# Designing a minibinder against a bacterial thioredoxin domain protein

The target is a bacterial thioredoxin domain-containing protein, and the sequence shown may be just one domain of it. The site consists mostly of loops, bordered by helical surface, and mixes aromatic, polar and charged side chains.

Target sequence: MPLATGAAAPDFTLKGTPADAVTLSAHKGKENVVLLFVPFAFSPICTDQFCGMRDIWNDLGKINAKIYGISVDSPHSLKAWKAKENIPFELLSDFNKAVSKAYEAQHEKLGDWVGVAKRSAFVIDKEGKVAMAWVSDDPKVKPDVAAIKAAVQKLK

Starting binder, 82 residues: DNEIQREYIADQLKAMEENIEKAKRLVEENGGDPELKAYLAQMEAYYRKAKAAGSGDEAMKYVDEFFYYFDLLEQAVERLNA

Backbone model:
Amino acid sequence: MPLATGAAAPDFTLKGTPADAVTLSAHKGKENVVLLFVPFAFSPICTDQFCGMRDIWNDLGKINAKIYGISVDSPHSLKAWKAKENIPFELLSDFNKAVSKAYEAQHEKLGDWVGVAKRSAFVIDKEGKVAMAWVSDDPKVKPDVAAIKAAVQKLK
Amino acid sequence: DNEIQREYIADQLKAMEENIEKAKRLVEENGGDPELKAYLAQMEAYYRKAKAAGSGDEAMKYVDEFFYYFDLLEQAVERLNA
């Protein structure tokens, strides 16, 4: 079950690409945040999802929203993936798997992987509260990009 | 056989192969530098380990090590060209 709308979003500090640290609560009072959890770097499905978000990335920037992609891959894999696919937003490494667990967006087991992220999307408002939560148990189902954009637009 | 595991491995091997070819070009462009060659050898070793991995978690660890050495190789290229 996803985090409830209006709940405080779990805070975190994760290594980004290229940022040394991205702390969610640093955005409070400043900007809305979109978090996109995915199971694997270099996956065509994960790549297609992020390309869809790239298409609206400039529009979200104009309304002061940040987008972060998150997976349990190392920062090195994420750096290479971001460069290969020209992903314009930071990818954050949940290498220790704590953040995907805190967001209730973790596969306990997916095949023989333990604790990789469920494909999910969260819109977090400037108060640090969840405005939209979508979590899929099916790794092949992608979030609705238009719905994410609409949710962010309603926050202003 | 796990279809998700086979798809994962295929996706990762393709990405690693592309980066091996990139690393080979960087080694050649930098006169066969011994440090770059050593990192490339580690990349090739972890590529083989990922290909032969017995589980998805094991394969993911080897993929992460592969890209760690690619990052080291790229950093070394930057130092050579500074």
């Amino acid at each position: 079950m996803p985090l409830a709308t209006g709940a405080a979003a779990p805070d975190f500090t994760l290594k980004g690409t290229p940022a040394d640290a991205v702390t969610l609560s640093a955005h409070k009072g400043k900007e809305n945040v979109v978090l996109l959890f995915v199971p694997f770097a270099f996956s065509p499905i994960c790549t297609d999802q992020f390309c869809g978000m790239r298409d609206i990335w400039n529009d979200l920037g104009k309304i002061n929203a940040k987008i972060y992609g998150i997976s349990v891959d190392s920062p090195h894999s994420l750096k290479a993936w971001k460069a290969k696919e020209n992903i314009p937003f930071e990818l954050l490494s949940d290498f220790n798997k704590a953040v995907s667990k805190a967001y209730e967006a973790q596969h306990e087991k997916l095949g023989d992987w333990v604790g990789v992220a469920k494909r999910s999307a969260f819109v977090i408002d400037k108060e640090g509260k969840v405005a939209m939560a979508w979590v899929s148990d099916d790794p092949k189902v992608k979030p609705d990009v238009a719905a994410i954009k609409a949710a962010v637009q309603k926050l202003k | 056989d796990n279809e998700i595991q086979r798809e994962y491995i295929a996706d990762q091997l393709k990405a690693m192969e592309e980066n091996i070819e990139k690393a080979k070009r960087l080694v050649e462009e930098n006169g066969g530098d011994p440090e770059l060659k050593a990192y490339l050898a580690q990349m090739e070793a972890y590529y083989r380990k990922a290909k032969a991995a017995g589980s998805g978690d094991e394969a993911m660890k080897y993929v992460d090590e592969f890209f760690y050495y690619f990052d080291l190789l790229e950093q070394a290229v930057e130092r050579l060209n500074a």

The binder meets the site with its first and third helices. Each mutant is made from the best design so far, called the parent, and compared with it. All structures and binding outcomes here are computed, and none has been measured.

## 1. Position 67

The mutant with alanine in place of Phe67 looks, in prediction, like a far worse binder than the parent. In helix 3, the phenyl ring lies against target Phe42, His76, Ser77 and Ala80, whereas alanine makes no lasting contact. The binder shifts, and distant Ile4 leaves target Leu110 and Trp113, suggesting that the ring helps seat the whole binder.

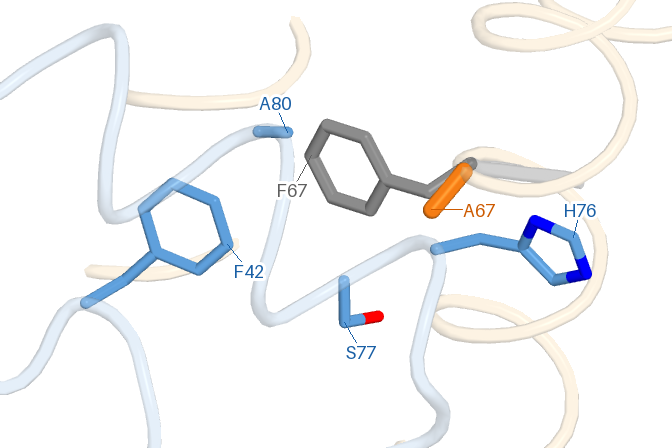
Alanine in place of Phe67, with the old side chain gray, the new one orange, and target Phe42, His76, Ser77 and Ala80 blue. Dashes in these pictures mark polar contacts in a single prediction; the text goes by what most predictions agree on, which may be fewer bonds.

## 2. Position 8

The modeled complex suggests that phenylalanine in place of Tyr8 tightens binding. Tyrosine, in helix 1, touches target Phe40 and Trp113. Phenylalanine keeps both and adds Pro39, Ser43, Leu110 and Pro139. A hydroxyl is costly to bury without a partner, so removing it probably lets the ring settle into this largely nonpolar pocket. This mutant becomes the parent.

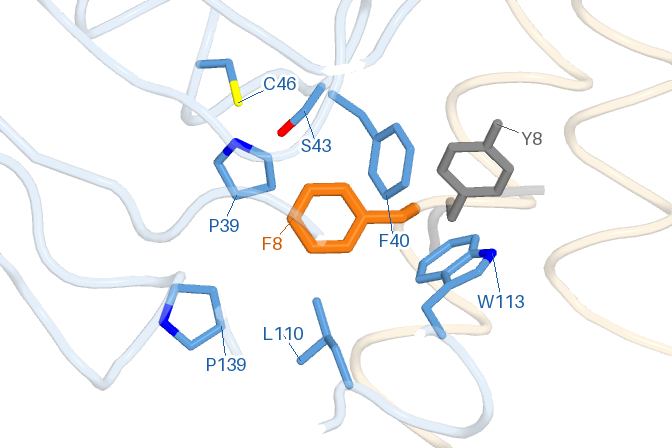
Phenylalanine in place of Tyr8, among target Pro39, Phe40, Ser43, Leu110, Trp113 and Pro139.

## 3. Position 64

With tyrosine in place of Asp64, the binder is predicted to match the parent. Both side chains rest on target Ser74 and Phe95 from helix 3, so the ring finds no new partner here. The parent keeps aspartate.

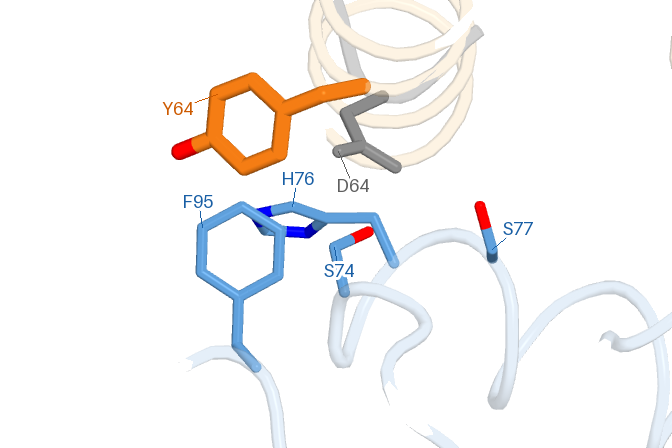
Tyrosine in place of Asp64, near target Ser74, His76, Ser77 and Phe95.

## 4. Position 67

Leucine in place of Phe67 is predicted to be strongly destabilizing for binding. No reliable binding arrangement emerges, so leucine's contacts are unknown. Hydrophobicity alone seems insufficient: the patch around target Phe42 and His76 probably needs a broad, flat ring.

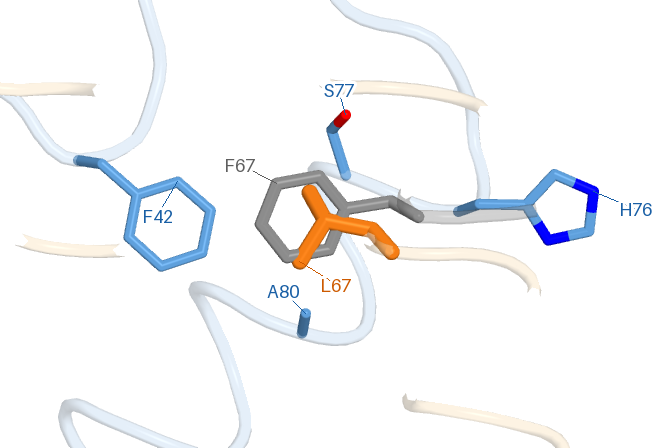
Leucine in place of Phe67, with target Phe42, His76, Ser77 and Ala80.

## 5. Positions 1, 5 and 64

With glutamate in place of Asp1, aspartate in place of Gln5 and asparagine in place of Asp64, the mutant looks like a far weaker predicted binder. It cannot be placed on the target with confidence. In the parent, Gln5 hydrogen-bonds to the side chain and backbone of target Asp112. Aspartate would lose that donor and bring like charges together, although the three substitutions cannot be separated.

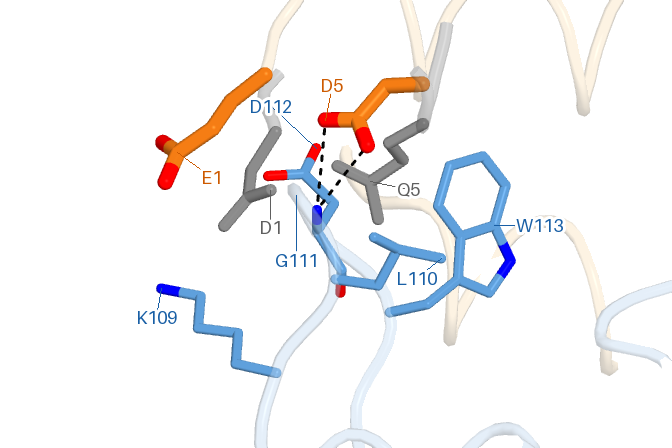
Glutamate in place of Asp1 and aspartate in place of Gln5, beside the target loop from Lys109 to Trp113.

## 6. Positions 4, 8 and 60

Modeling suggests that methionine in place of Ile4, leucine in place of Phe8 and glycine in place of Met60 together loosen binding greatly. Met4 keeps isoleucine's partners, but Leu8 loses target Pro39, Leu110 and Pro139, and Gly60 gives up Phe40 and Trp113. The salt bridge from binder Glu7 to target Lys140 also goes. Thinner nonpolar packing is a likely cause, and glycine may also weaken helix 3.

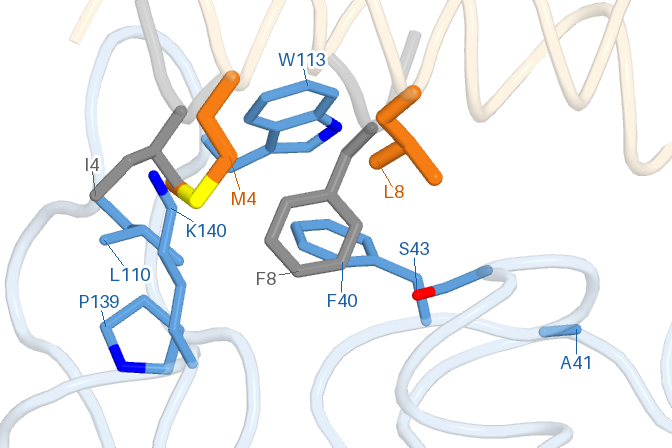
Methionine in place of Ile4 and leucine in place of Phe8, near target Phe40, Ser43, Leu110, Trp113 and Pro139.

## 7. Position 67

With tyrosine in place of Phe67, the binder appears to equal the parent in predicted strength. The ring still covers target Phe42, His76, Ser77 and Ala80. Set beside alanine and leucine, this points to the aromatic ring as the requirement, with a hydroxyl tolerated. Phe67 stays.

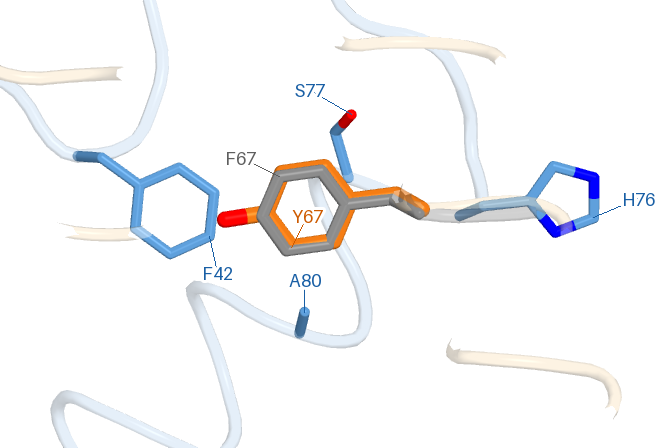
Tyrosine in place of Phe67, against target Phe42, His76, Ser77 and Ala80.

## 8. Position 55

Proline in place of Ser55 is computed to destabilize binding severely. Serine, in the loop before helix 3, only grazes target Asp112. Proline gains contact with target Trp113, but binder Gly56 and Gln5 each lose a hydrogen bond to Asp112. Its rigid ring may distort the backbone that meets this target loop.

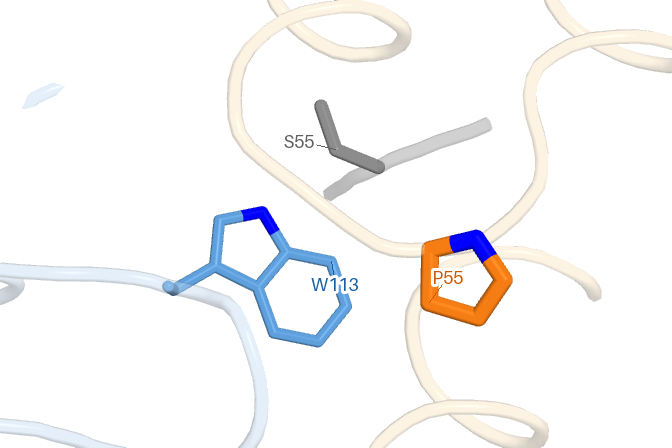
Proline in place of Ser55, beside target Trp113, with the old binder laid onto the new pose.

## 9. Positions 5, 55 and 64

The mutant with aspartate in place of Gln5, asparagine in place of Ser55 and phenylalanine in place of Asp64 looks far worse than the parent in predicted binding. No dependable complex is obtained. Asp5 is shared with mutant 5, which strengthens the suspicion of repulsion from target Asp112 without isolating it.

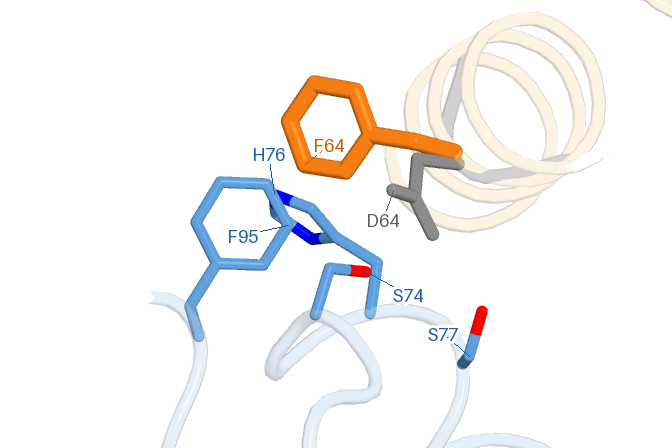
Phenylalanine in place of Asp64, near target Ser74, His76, Ser77 and Phe95, with the mutant laid onto the earlier design's pose.

## 10. Position 4

The modeled complex suggests that valine in place of Ile4 leaves binding about the same. Both branched side chains touch target Leu110 and Pro139 from the start of helix 1, so isoleucine's extra carbon seems dispensable. The parent is retained.

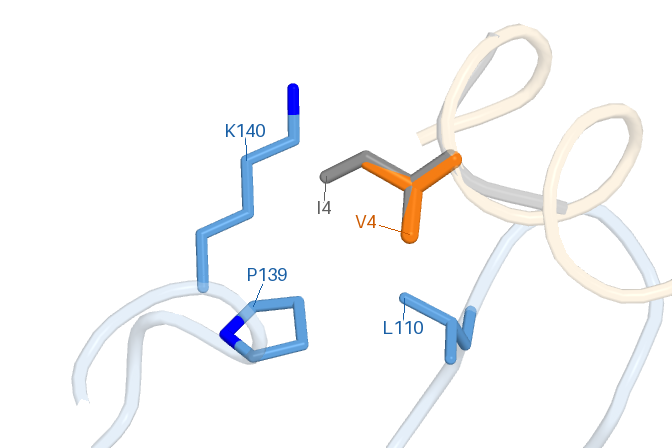
Valine in place of Ile4, near target Leu110, Pro139 and Lys140.

## 11. Position 12

With glutamate in place of Gln12, the binder is expected to fall far short of the parent. Glutamine, in helix 1, hydrogen-bonds to the backbone of target Ala41, while the mutant finds no convincing pose. Glutamate has nearly the same shape but is charged and cannot donate a hydrogen bond, so this spot probably needs a neutral donor.

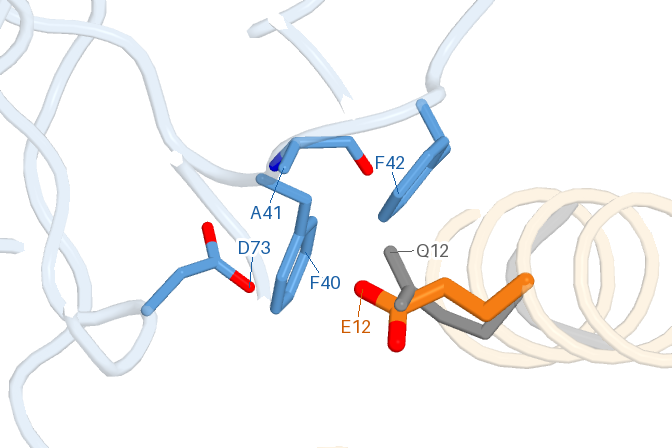
Glutamate in place of Gln12, with target Phe40, Ala41, Phe42 and Asp73.

## 12. Positions 1, 4 and 70

Serine in place of Asp1, valine in place of Ile4 and tyrosine in place of Phe70 are together predicted to be neutral for binding. Val4 preserves its predecessor's contacts, while Ser1 and Tyr70 only brush target Leu110 and Ala80, where the old residues packed. Those contacts appear peripheral, and the parent stands.

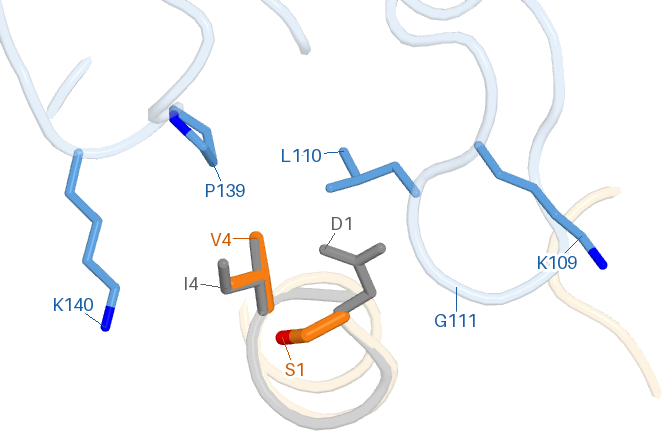
Serine in place of Asp1 and valine in place of Ile4, near target Leu110, Gly111 and Pro139.

## 13. Position 1

The mutant with glycine in place of Asp1 looks, by computation, neither better nor worse than the parent. The binder's terminus trades packing on target Leu110 for a backbone hydrogen bond with Gly111. A side chain seems optional here, and glycine is not carried forward.

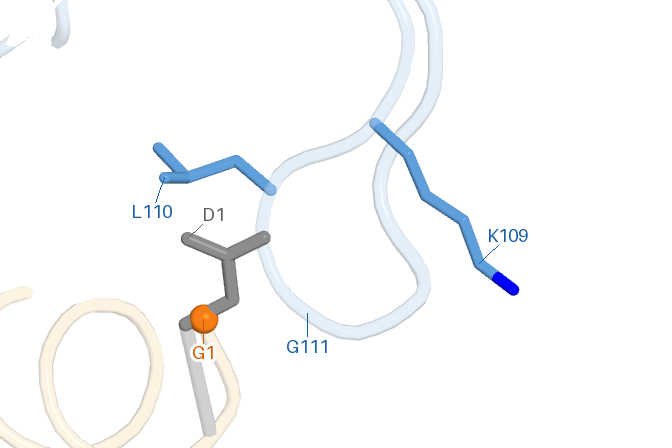
Glycine in place of Asp1, beside target Lys109, Leu110 and Gly111.

## 14. Positions 1, 68 and 70

Modeling suggests that leucine in place of Asp1, arginine in place of Tyr68 and isoleucine in place of Phe70 loosen binding. Leu1 leaves target Leu110 and scarcely reaches Asp112, Arg68 still touches His76, and Ile70 loses Ala80. Arginine may cover histidine less well than a ring does, but the contacts single out no cause.

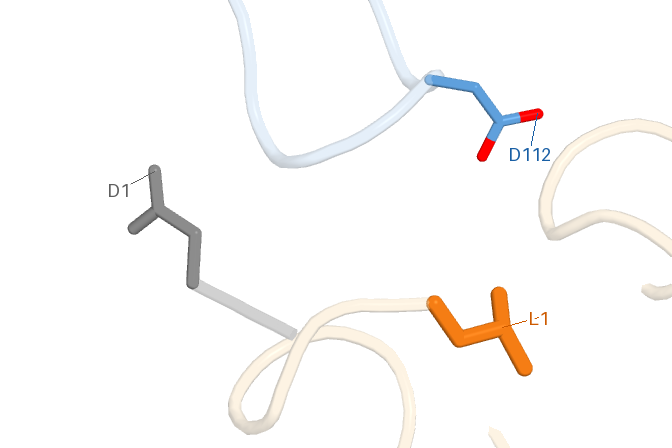
Leucine in place of Asp1, near target Asp112, with the old binder laid onto the new pose.

## 15. Positions 19, 34 and 64

With phenylalanine in place of Asn19, alanine in place of Pro34 and tyrosine in place of Asp64, the binder is predicted to outbind the parent. Asn19 has no stable partner, whereas Phe19 reaches from helix 1 to target Phe42, Ala80 and Lys84, extending the packing around binder Phe67. Tyr64 keeps target Ser74 and Phe95, adds Ser77 and hydrogen-bonds to Asp73. Position 34, in helix 2, stays off the interface.

Tyr64 alone was neutral, so the gain probably involves the other substitutions or their combination with it. All three pass into the new parent.

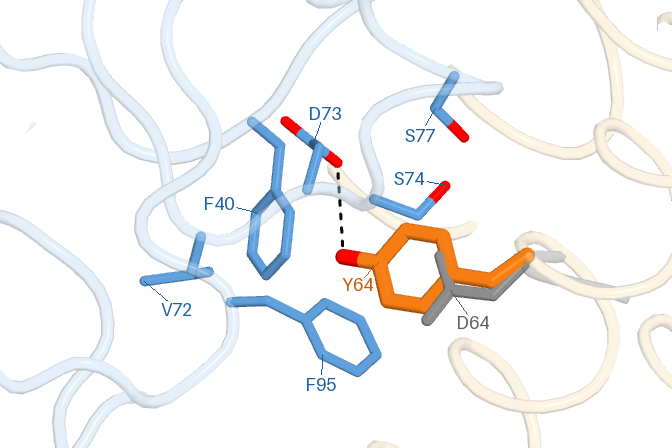
Tyrosine in place of Asp64, among target Asp73, Ser74, Ser77 and Phe95.

## 16. Position 8

Tryptophan in place of Phe8 is predicted to destabilize binding. The indole keeps target Phe40 and Trp113 but loses Pro39, Ser43, Leu110 and Pro139, echoing the original tyrosine. It is probably too large to enter the pocket fully.

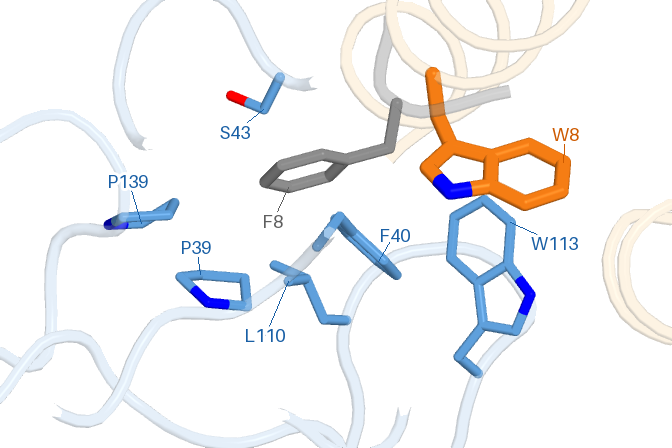
Tryptophan in place of Phe8, with target Pro39, Phe40, Ser43, Leu110, Trp113 and Pro139.

## 17. Positions 8, 19 and 64

With arginine in place of Phe8, leucine in place of Phe19 and glutamate in place of Tyr64, the mutant looks much weaker than the parent in predicted binding. Arg8 forms a salt bridge with target Asp73 but keeps only Phe40 and Trp113 from the pocket. Leu19 hardly reaches target Ala80, and Glu64 loses Asp73 and Ser77. The salt bridge apparently cannot repay the loss of three rings.

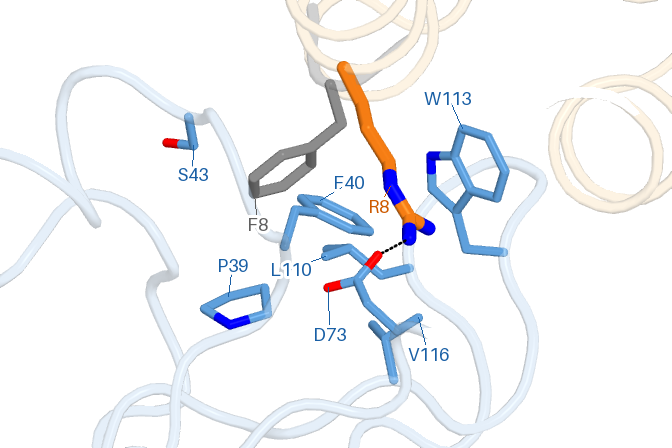
Arginine in place of Phe8, near target Phe40, Asp73, Leu110 and Trp113.

## 18. Positions 8, 19 and 64

The modeled complex suggests that tyrosine in place of Phe8, asparagine in place of Phe19 and aspartate in place of Tyr64 loosen binding. These restore the starting residues, leaving only Ala34 changed. Tyr8 keeps most of the pocket this time but misses target Pro139, Asn19 disengages, and Asp64 touches only Ser74. Ala34 by itself therefore seems unable to sustain the parent's advantage.

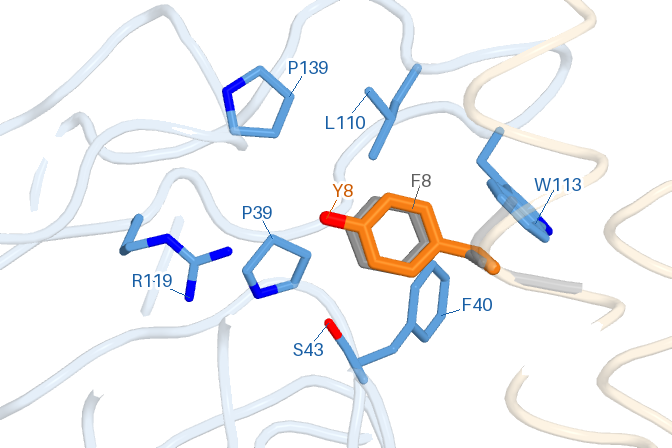
Tyrosine in place of Phe8, among target Pro39, Phe40, Ser43, Leu110, Trp113 and Pro139.

## 19. Position 56

With lysine in place of Gly56, the binder is predicted to underperform the parent by a wide margin. Glycine, at the start of helix 3, hydrogen-bonds through its backbone to target Asp112 and Trp113. Lysine merely rests on Trp113, and binder Phe8 loses contact with that residue. Despite the acidic Asp112 nearby, no salt bridge forms; the side chain probably prevents close backbone approach.

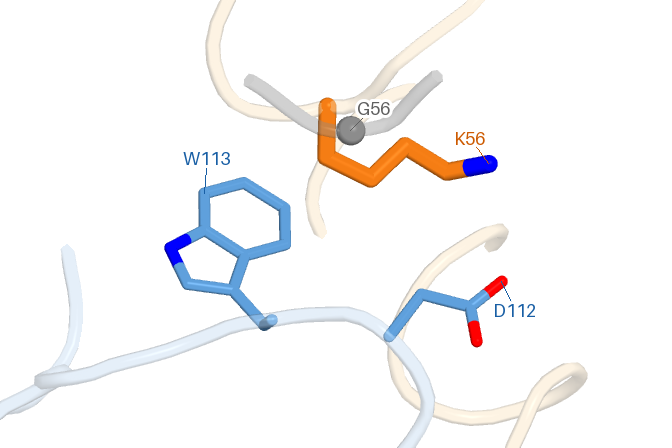
Lysine in place of Gly56, beside target Asp112 and Trp113.

## What this target wants

The best design is mutant 15, carrying Phe8, Phe19, Ala34 and Tyr64. It is predicted to bind far better than the starting design, and its modeled interface is confident.

Final sequence: DNEIQREFIADQLKAMEEFIEKAKRLVEENGGDAELKAYLAQMEAYYRKAKAAGSGDEAMKYVYEFFYYFDLLEQAVERLNA

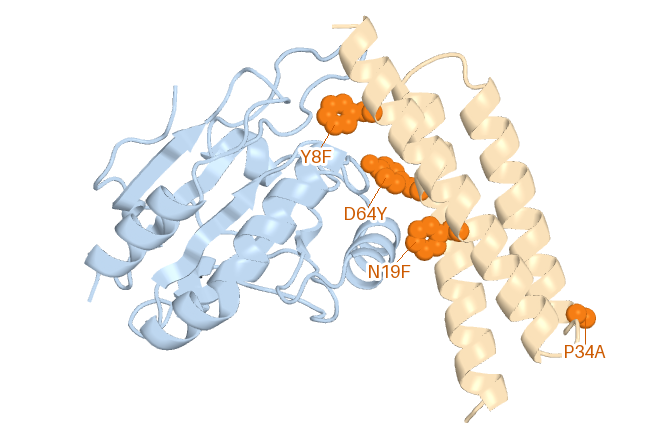
The final complex, with the target pale blue, the binder pale orange and side chains that differ from the start as orange spheres.

The predictions favor two aromatic anchors. Binder position 8 does best with phenylalanine, in the pocket lined by target Phe40, Leu110 and Trp113, with binder Met60 alongside. Position 67 takes phenylalanine or tyrosine against target Phe42 and His76. Phe19 and Tyr64 extend the interface, though their benefit appears only in a combined mutant.

The predictions also favor polar groups that meet the target's loops: Gln12 at the Ala41 backbone, the Gly56 backbone at Asp112 and Trp113, and, less certainly, Gln5 at Asp112. Binder positions 1 and 4 tolerate modest changes.

They argue against alanine or leucine at 67, tyrosine or tryptophan at 8, glutamate at 12, proline at 55, lysine at 56 and probably aspartate at 5.